# Nanobody interface changes against a bacterial toxin 50 domain-containing protein

Target sequence: MASAVKLGVKSPKVLKTFANTSNNISQKQLRHIRGNSRYRGGGYMESVEDAQEVLDAYKGGNATFLGVTSNGHQVVKVTNVKGTNVNLGAGVQAQETNVFIIKGSSKPSVVPTNPNWKP

Starting nanobody (VHH): QVQLQESGGGLVQAGDSLRLSCTTSGSISSFAIVGWFRQAPGEEREFGASISDDGRTDYADSVKGRFTISRDNAKNTVYLQMNSLKAEDTAVYYCAAPDIINPGSLQFRVYWGQGTQVTVSS

The site on this toxin 50 domain-containing protein has two parts. Target residues L7 to N20 present hydrophobic side chains alongside K10 and K16, while Y58 to F65 run from a helix through a loop into a strand. Numbering is sequential along each chain and follows no antibody scheme. All structures and outcomes are computed, not measured. Each trial modifies the current lead, initially the starting nanobody, and is compared with it.

## CDR3 and the hydrophobic surface

Trial 1 combines Q107R, F108Y and V110G, and predicted binding is weaker. In the current lead, F108 rests against target V9, V14 and F65, V110 against target L15 and F18, and Q107 against target T64 and L66. The variant cannot be placed reliably, but an added hydroxyl and a deleted side chain could both suit this nonpolar surface poorly.

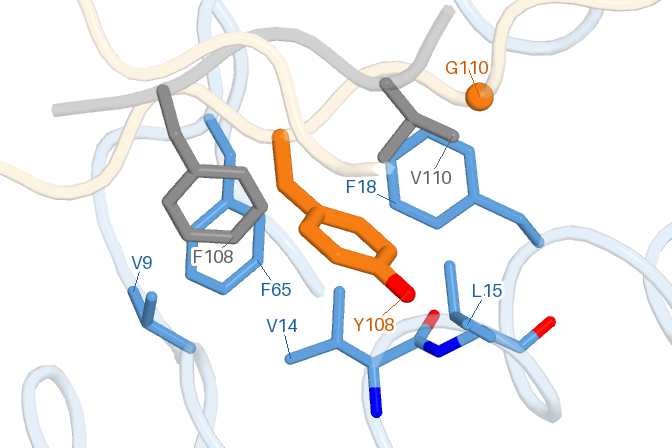
F108Y and V110G overlaid on the earlier pose, with old side chains gray, new ones orange, and target V9, V14, L15, F18 and F65 blue. Here and below, any dashes link polar atoms that lie close in one sampled model; the text counts only contacts that most of the models share.

With G35T, L106F and F108Y, trial 2 underperforms in silico. Binder L106 originally contacts target V5 and K6, and binder G35 grazes target L15. All three changes add bulk, so crowding is possible, although the new pose is uncertain.

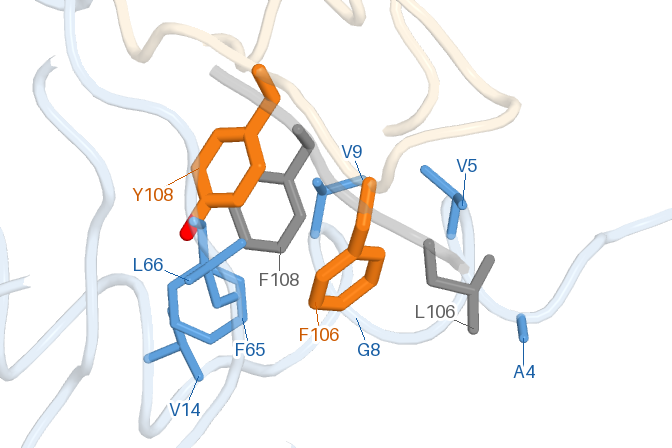
F108Y and L106F with target V5, V9, V14 and F65.

Trial 3 introduces I33A, S105N and V110F and has lower predicted affinity. Binder I33 covers target K10, S11, P12 and L15, whereas binder S105 only brushes target V5. No dependable pose emerges; alanine may cover too little, or phenylalanine may overfill the space beside target F18.

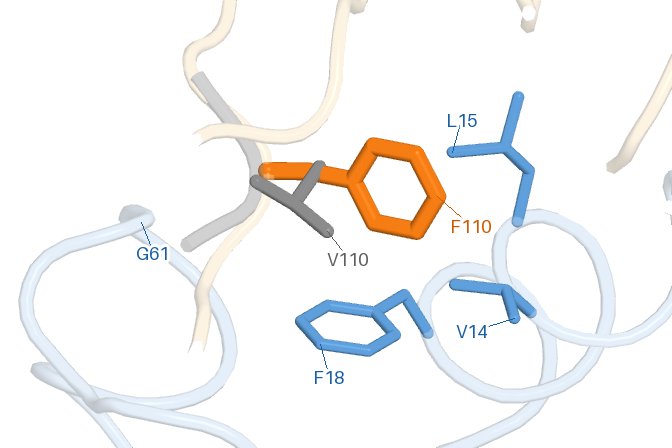
V110F overlaid on the earlier pose, near target V14, L15, F18 and G61.

The changes in trial 4 are I28L, I33L, D58Y and V110D, and by the model the variant is less likely to bind. Its contacts are unresolved. Tyrosine cannot keep the salt bridge between binder D58 and target K16, and aspartate would bring charge against target L15 and F18, so either could contribute.

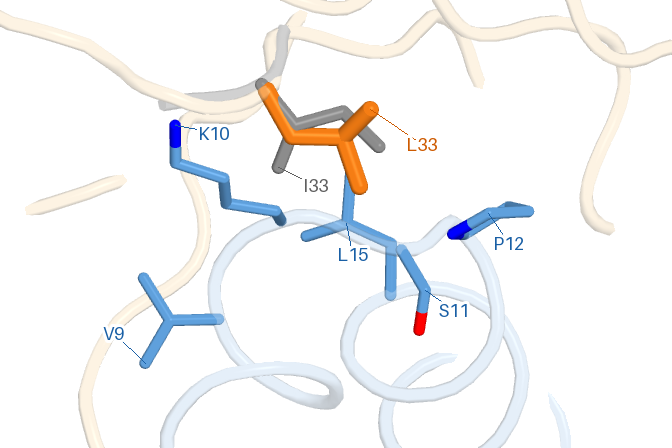
I33L overlaid on the earlier pose, near target K10, S11, P12 and L15.

Trial 5, carrying S50N, I101T, F108S and R109F, gives weaker predicted binding. Binder S50 and R109 make only glancing contacts in the current lead, while I101 lies against target T64. Removing the ring of binder F108 is a plausible cost, though the variant has no reliable structure to confirm it.

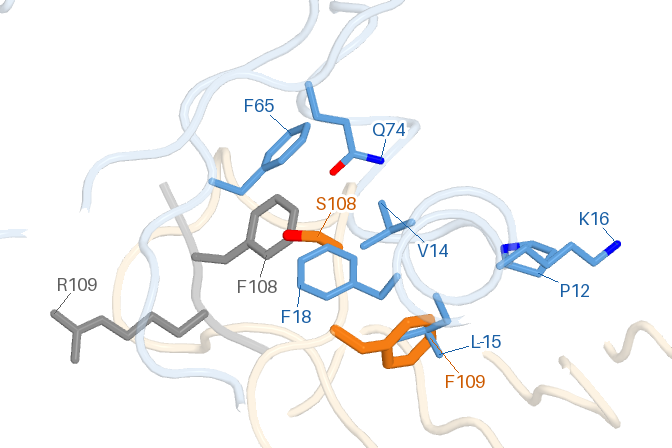
F108S and R109F overlaid on the earlier pose, near target V14, L15, F18 and F65.

In trial 6, I33V, S52A, D58Y and F108M lower predicted affinity. The pose is again uncertain. Valine and methionine remain hydrophobic but may fit the surface around target P12 and V14 less closely, and the binder also gives up the charge facing target K16.

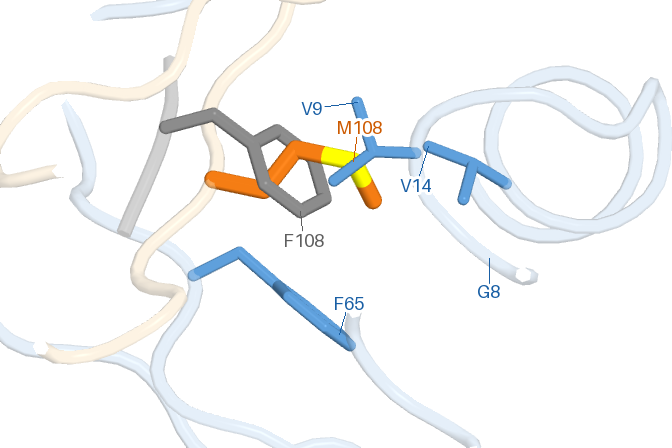
F108M overlaid on the earlier pose, near target V9, V14 and F65.

Trial 7 makes G35N, S50K and R109K, and it underperforms in silico. The original residues lightly touch target L15, P12 and the G61 to T64 segment, respectively. These slight contacts do not explain the result, and the variant's own are undetermined.

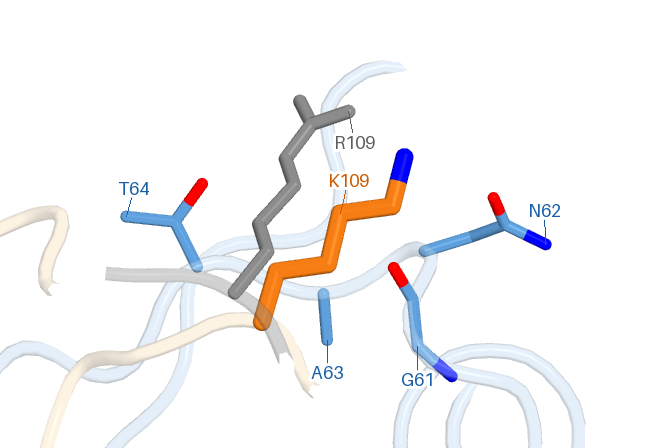
R109K overlaid on the earlier pose, beside target G61 to T64.

Trial 8 combines I28L, F31Y, P98I and V110P; predicted binding is stronger, and all four are carried forward. Binder I98 settles against target L15, which proline only skimmed, while binder P110 keeps the contact with target F18 but not L15. Binder positions 28 and 31 make no persistent contact before or after. Isoleucine may supply better hydrophobic coverage and proline may stiffen CDR3, but neither change is tested alone.

The pose also shifts. Binder I33 reaches target V14, and binder S50 and R56 hydrogen-bond to the target backbone at P12 and L7, respectively. Binder A32 leaves target V9 and K10, and binder E44 loses its hydrogen bond to target S22. The backbone pairing with target F65 passes from binder F108 to L106.

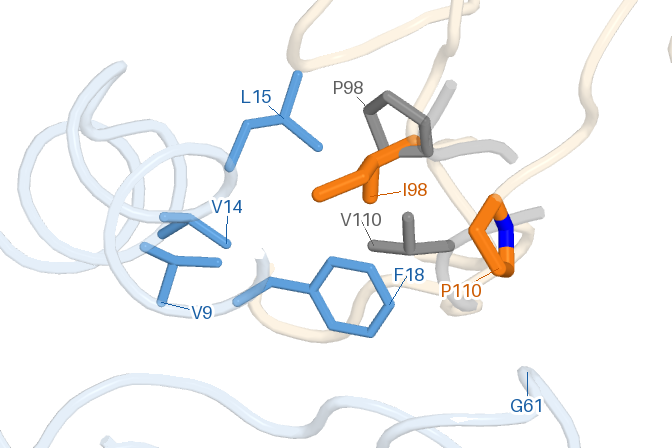
V110P and P98I with target V9, V14, L15 and F18.

## The target K10 loop and the neighbouring aromatic patch

Trial 9 introduces D53R, R56V, P103D and F108W, and predicted affinity is much lower. In the current lead, D53 forms a salt bridge with target K10, and binder F108 sits among target F18, Y58 and F65. Arginine could repel the lysine and tryptophan could crowd the aromatic patch, although the model settles on no clear arrangement.

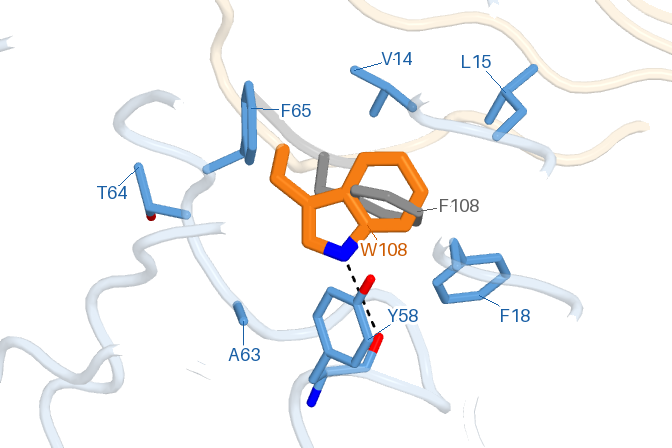
F108W with target F18, Y58 and F65.

With I33R, G35I, S52I and I100H, trial 10 is far less likely to bind, by the model. Binder I33 contacts target K10, P12, V14 and L15, while the other three positions scarcely reach the target. The variant's placement is unreliable, but a positive charge beside target K10 and extra bulk nearby are plausible liabilities.

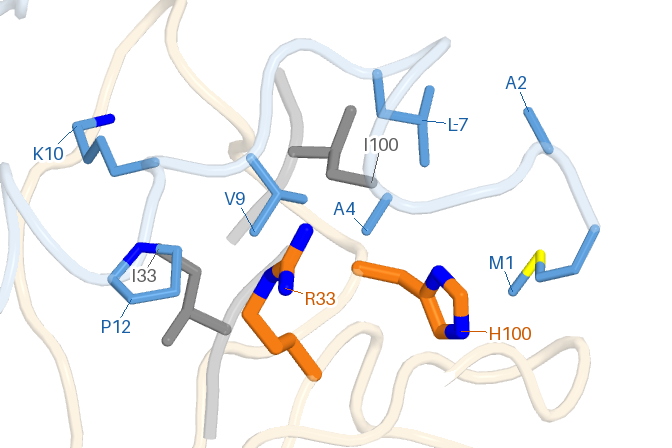
I33R and I100H with target L7, V9, K10 and P12.

Trial 11 carries I33Y, D58W and P110Q and underperforms by a wide margin in silico. No trustworthy pose results. Large rings may not fit where binder I33 and D58 meet target P12, and the changes also remove the acid paired with target K16 and the proline against target F18.

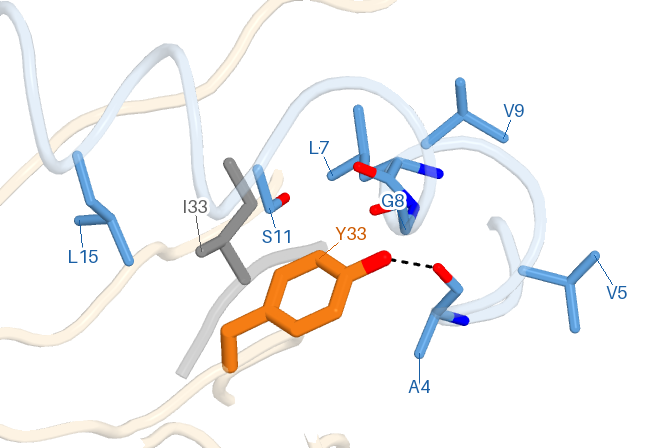
I33Y with target L7, V9, S11 and L15.

For D58E, F108Y and P110S in trial 12, predicted binding is much weaker. Glutamate preserves the charge facing target K16 but lengthens its reach, while the other changes add hydroxyls at positions that contact target F18. The new geometry is unknown, though the result suggests sensitivity to modest differences in shape or polarity.

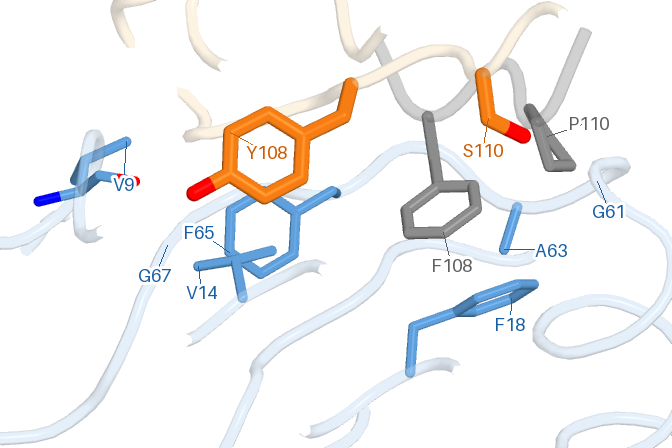
F108Y and P110S overlaid on the earlier pose, near target V14, F18 and F65.

Trial 13 makes S52I, R56V and P103V, which lower predicted affinity. Valine cannot reproduce an arginine side chain's hydrogen bonding, so the link from binder position 56 to target L7 may be lost. Isoleucine adds nonpolar bulk near target K10, while binder P103 has no regular contact to lose. Without a dependable pose, the cause stays open.

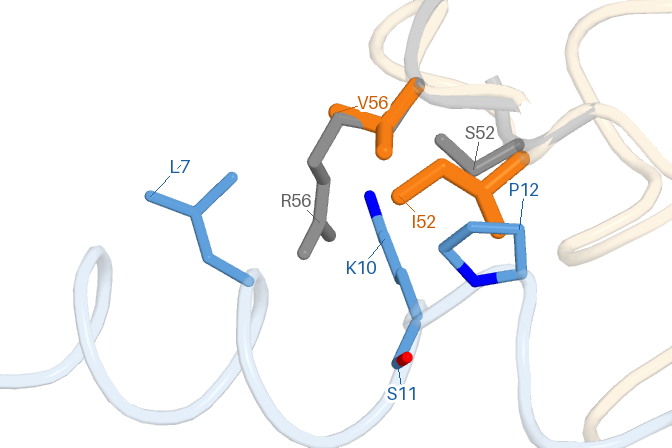
R56V and S52I overlaid on the earlier pose, near target L7, K10 and P12.

Trial 14, with S52D, D99R and L106K, outperforms the current lead in silico and replaces it. In a shifted pose, binder D52 lies against target K10, which serine only grazed, and binder D54 gains a salt bridge to that lysine. A more acidic CDR2 plausibly complements it, although S52D is not tested alone. Binder position 99 stays off the interface, and K106 only brushes target F65, losing leucine's packing and backbone hydrogen bond.

Elsewhere, binder F37 gains contact with target K16, and binder I98 with target V9. The hydrogen bonds from binder S50 and R56 disappear, as does the contact between binder I33 and target V14.

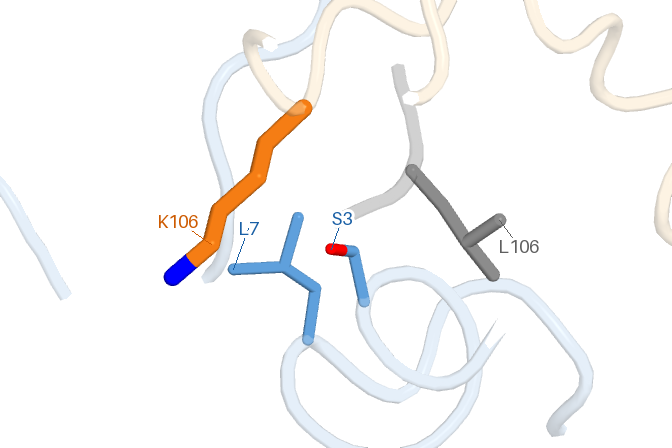
L106K near target S3 and L7, with the old binder overlaid on the new pose.

## CDR3 along the target loop and strand

Trial 15 introduces I101L, G104V and S105Q; predicted affinity is much higher, and this variant becomes the current lead. None of these positions consistently touches the target beforehand. Now binder L101 meets target G61, and binder Q105 makes a backbone hydrogen bond to target T64, while V104 remains out of contact.

Binder A32, I33 and I98 also gain contacts with target V9, S11 and F18, respectively, whereas binder F37 leaves target A19 and binder F47 leaves target K16. Better seating of CDR3 may explain the gain, which belongs to the three changes together.

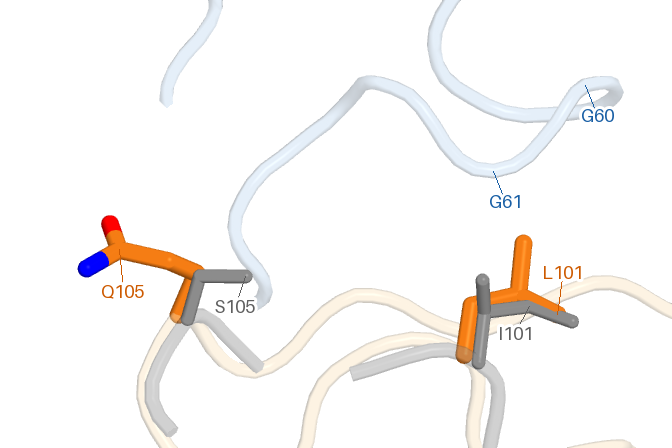
I101L and S105Q near target G60 and G61, with the old binder overlaid on the new pose.

In trial 16, V34I, D52T, A97T and K106V make predicted binding much weaker. Binder positions 34 and 97 still only skim target L15. In the current lead, K106 contacts target L7 and has regained the backbone bond to target F65; valine keeps that bond and packs against target A4 and F65. Binder T52 touches target K10 and P12, and binder F108 gains target F18.

However, binder D54 loses its salt bridge to target K10, and binder I33 and I98 lose target S11 and F18, respectively. The new packing may fail to offset poorer charge pairing around the lysine.

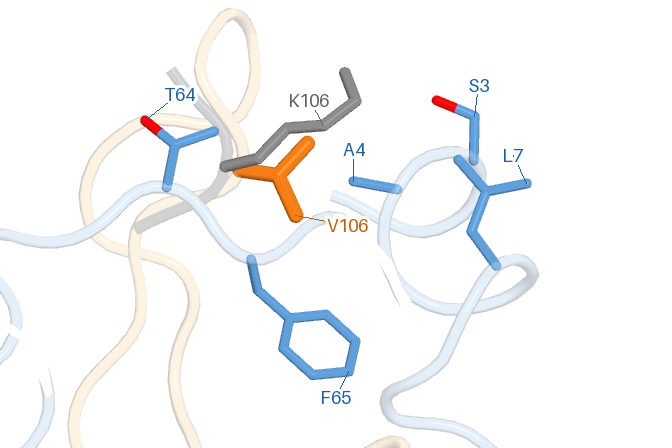
K106V with target A4, L7, T64 and F65.

## Packing around target P12, F18 and F65

Trial 17 combines I33W, D58W, F108L and R109M and greatly underperforms in silico. In the current lead, I33 and D58 both contact target P12, F108 meets target L7, V9 and F65, and R109 meets target G60. The variant cannot be positioned with confidence; two tryptophans may crowd target P12, and leucine may replace the phenyl ring poorly.

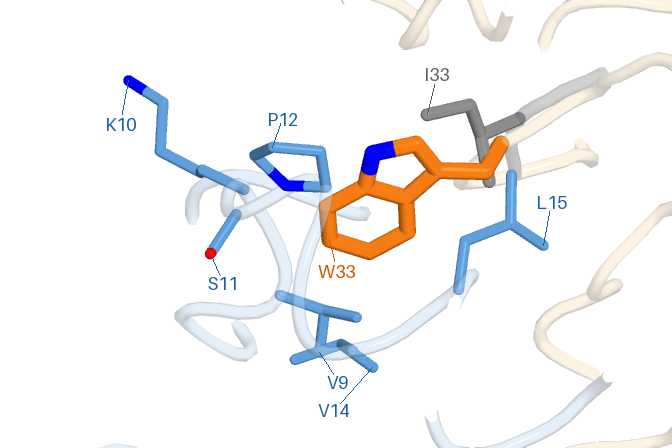
I33W with target K10, S11, P12 and L15.

With D58Y, A97P, F108Y and P110K, trial 18 has much lower predicted affinity. Binder P110 lies against target F18, A19 and K59, so lysine there could meet a like charge. Proline at binder position 97 might distort CDR3, and both tyrosines alter established contacts, but the uncertain pose leaves these possibilities unresolved.

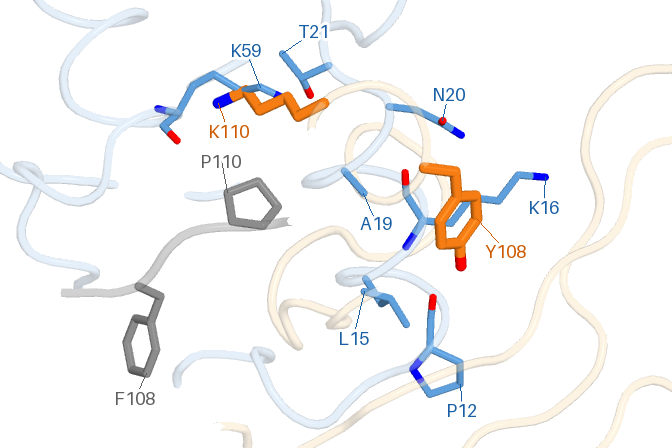
F108Y and P110K overlaid on the earlier pose, near target L15, K16, A19 and K59.

## The complete interface

The best design carries the changes from trials 8, 14 and 15: I28L, F31Y, S52D, P98I, D99R, I101L, G104V, S105Q, L106K and V110P. Its predicted binding is much stronger than that of the starting nanobody, and its interface is modelled with confidence.

Final nanobody: QVQLQESGGGLVQAGDSLRLSCTTSGSLSSYAIVGWFRQAPGEEREFGASIDDDGRTDYADSVKGRFTISRDNAKNTVYLQMNSLKAEDTAVYYCAAIRILNPVQKQFRPYWGQGTQVTVSS

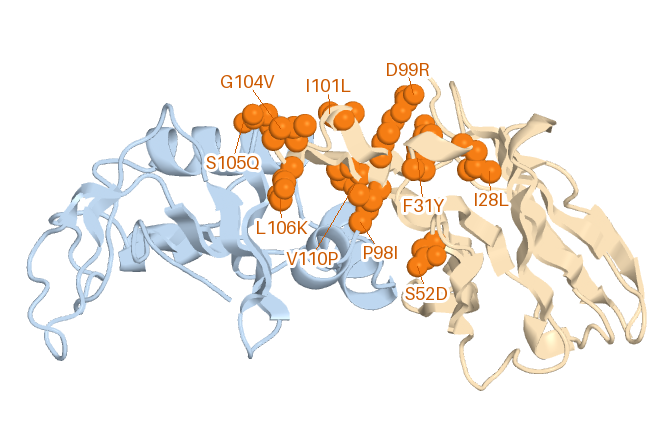
The final complex, with the target pale blue, the binder pale orange, and side chains that differ from the start as orange spheres.

The predictions favor closely fitted hydrophobic side chains at the centre of the site. Binder I33 covers target K10 to P12 and L15, binder I98 spans target V9, V14, L15 and F18, and binder F108 meets target L7, V9 and F65. Binder P110 and framework residues F37 and W112 extend this coverage along the target helix.

Around that centre, they favor acidic residues at binder positions 52 to 54 facing target K10. They also favor a CDR3 that follows the target loop and strand, with binder L101 against target G61 and backbone hydrogen bonds joining binder Q105 and K106 to target T64 and F65.

Every variant that replaces binder I33, D58 or F108, even conservatively, or enlarges G35 underperforms in silico, although these changes always come with others. With that caveat, the predictions favor keeping those residues and avoiding large rings beside target P12, added positive charge near target K10, and polar or charged side chains against target L15 and F18.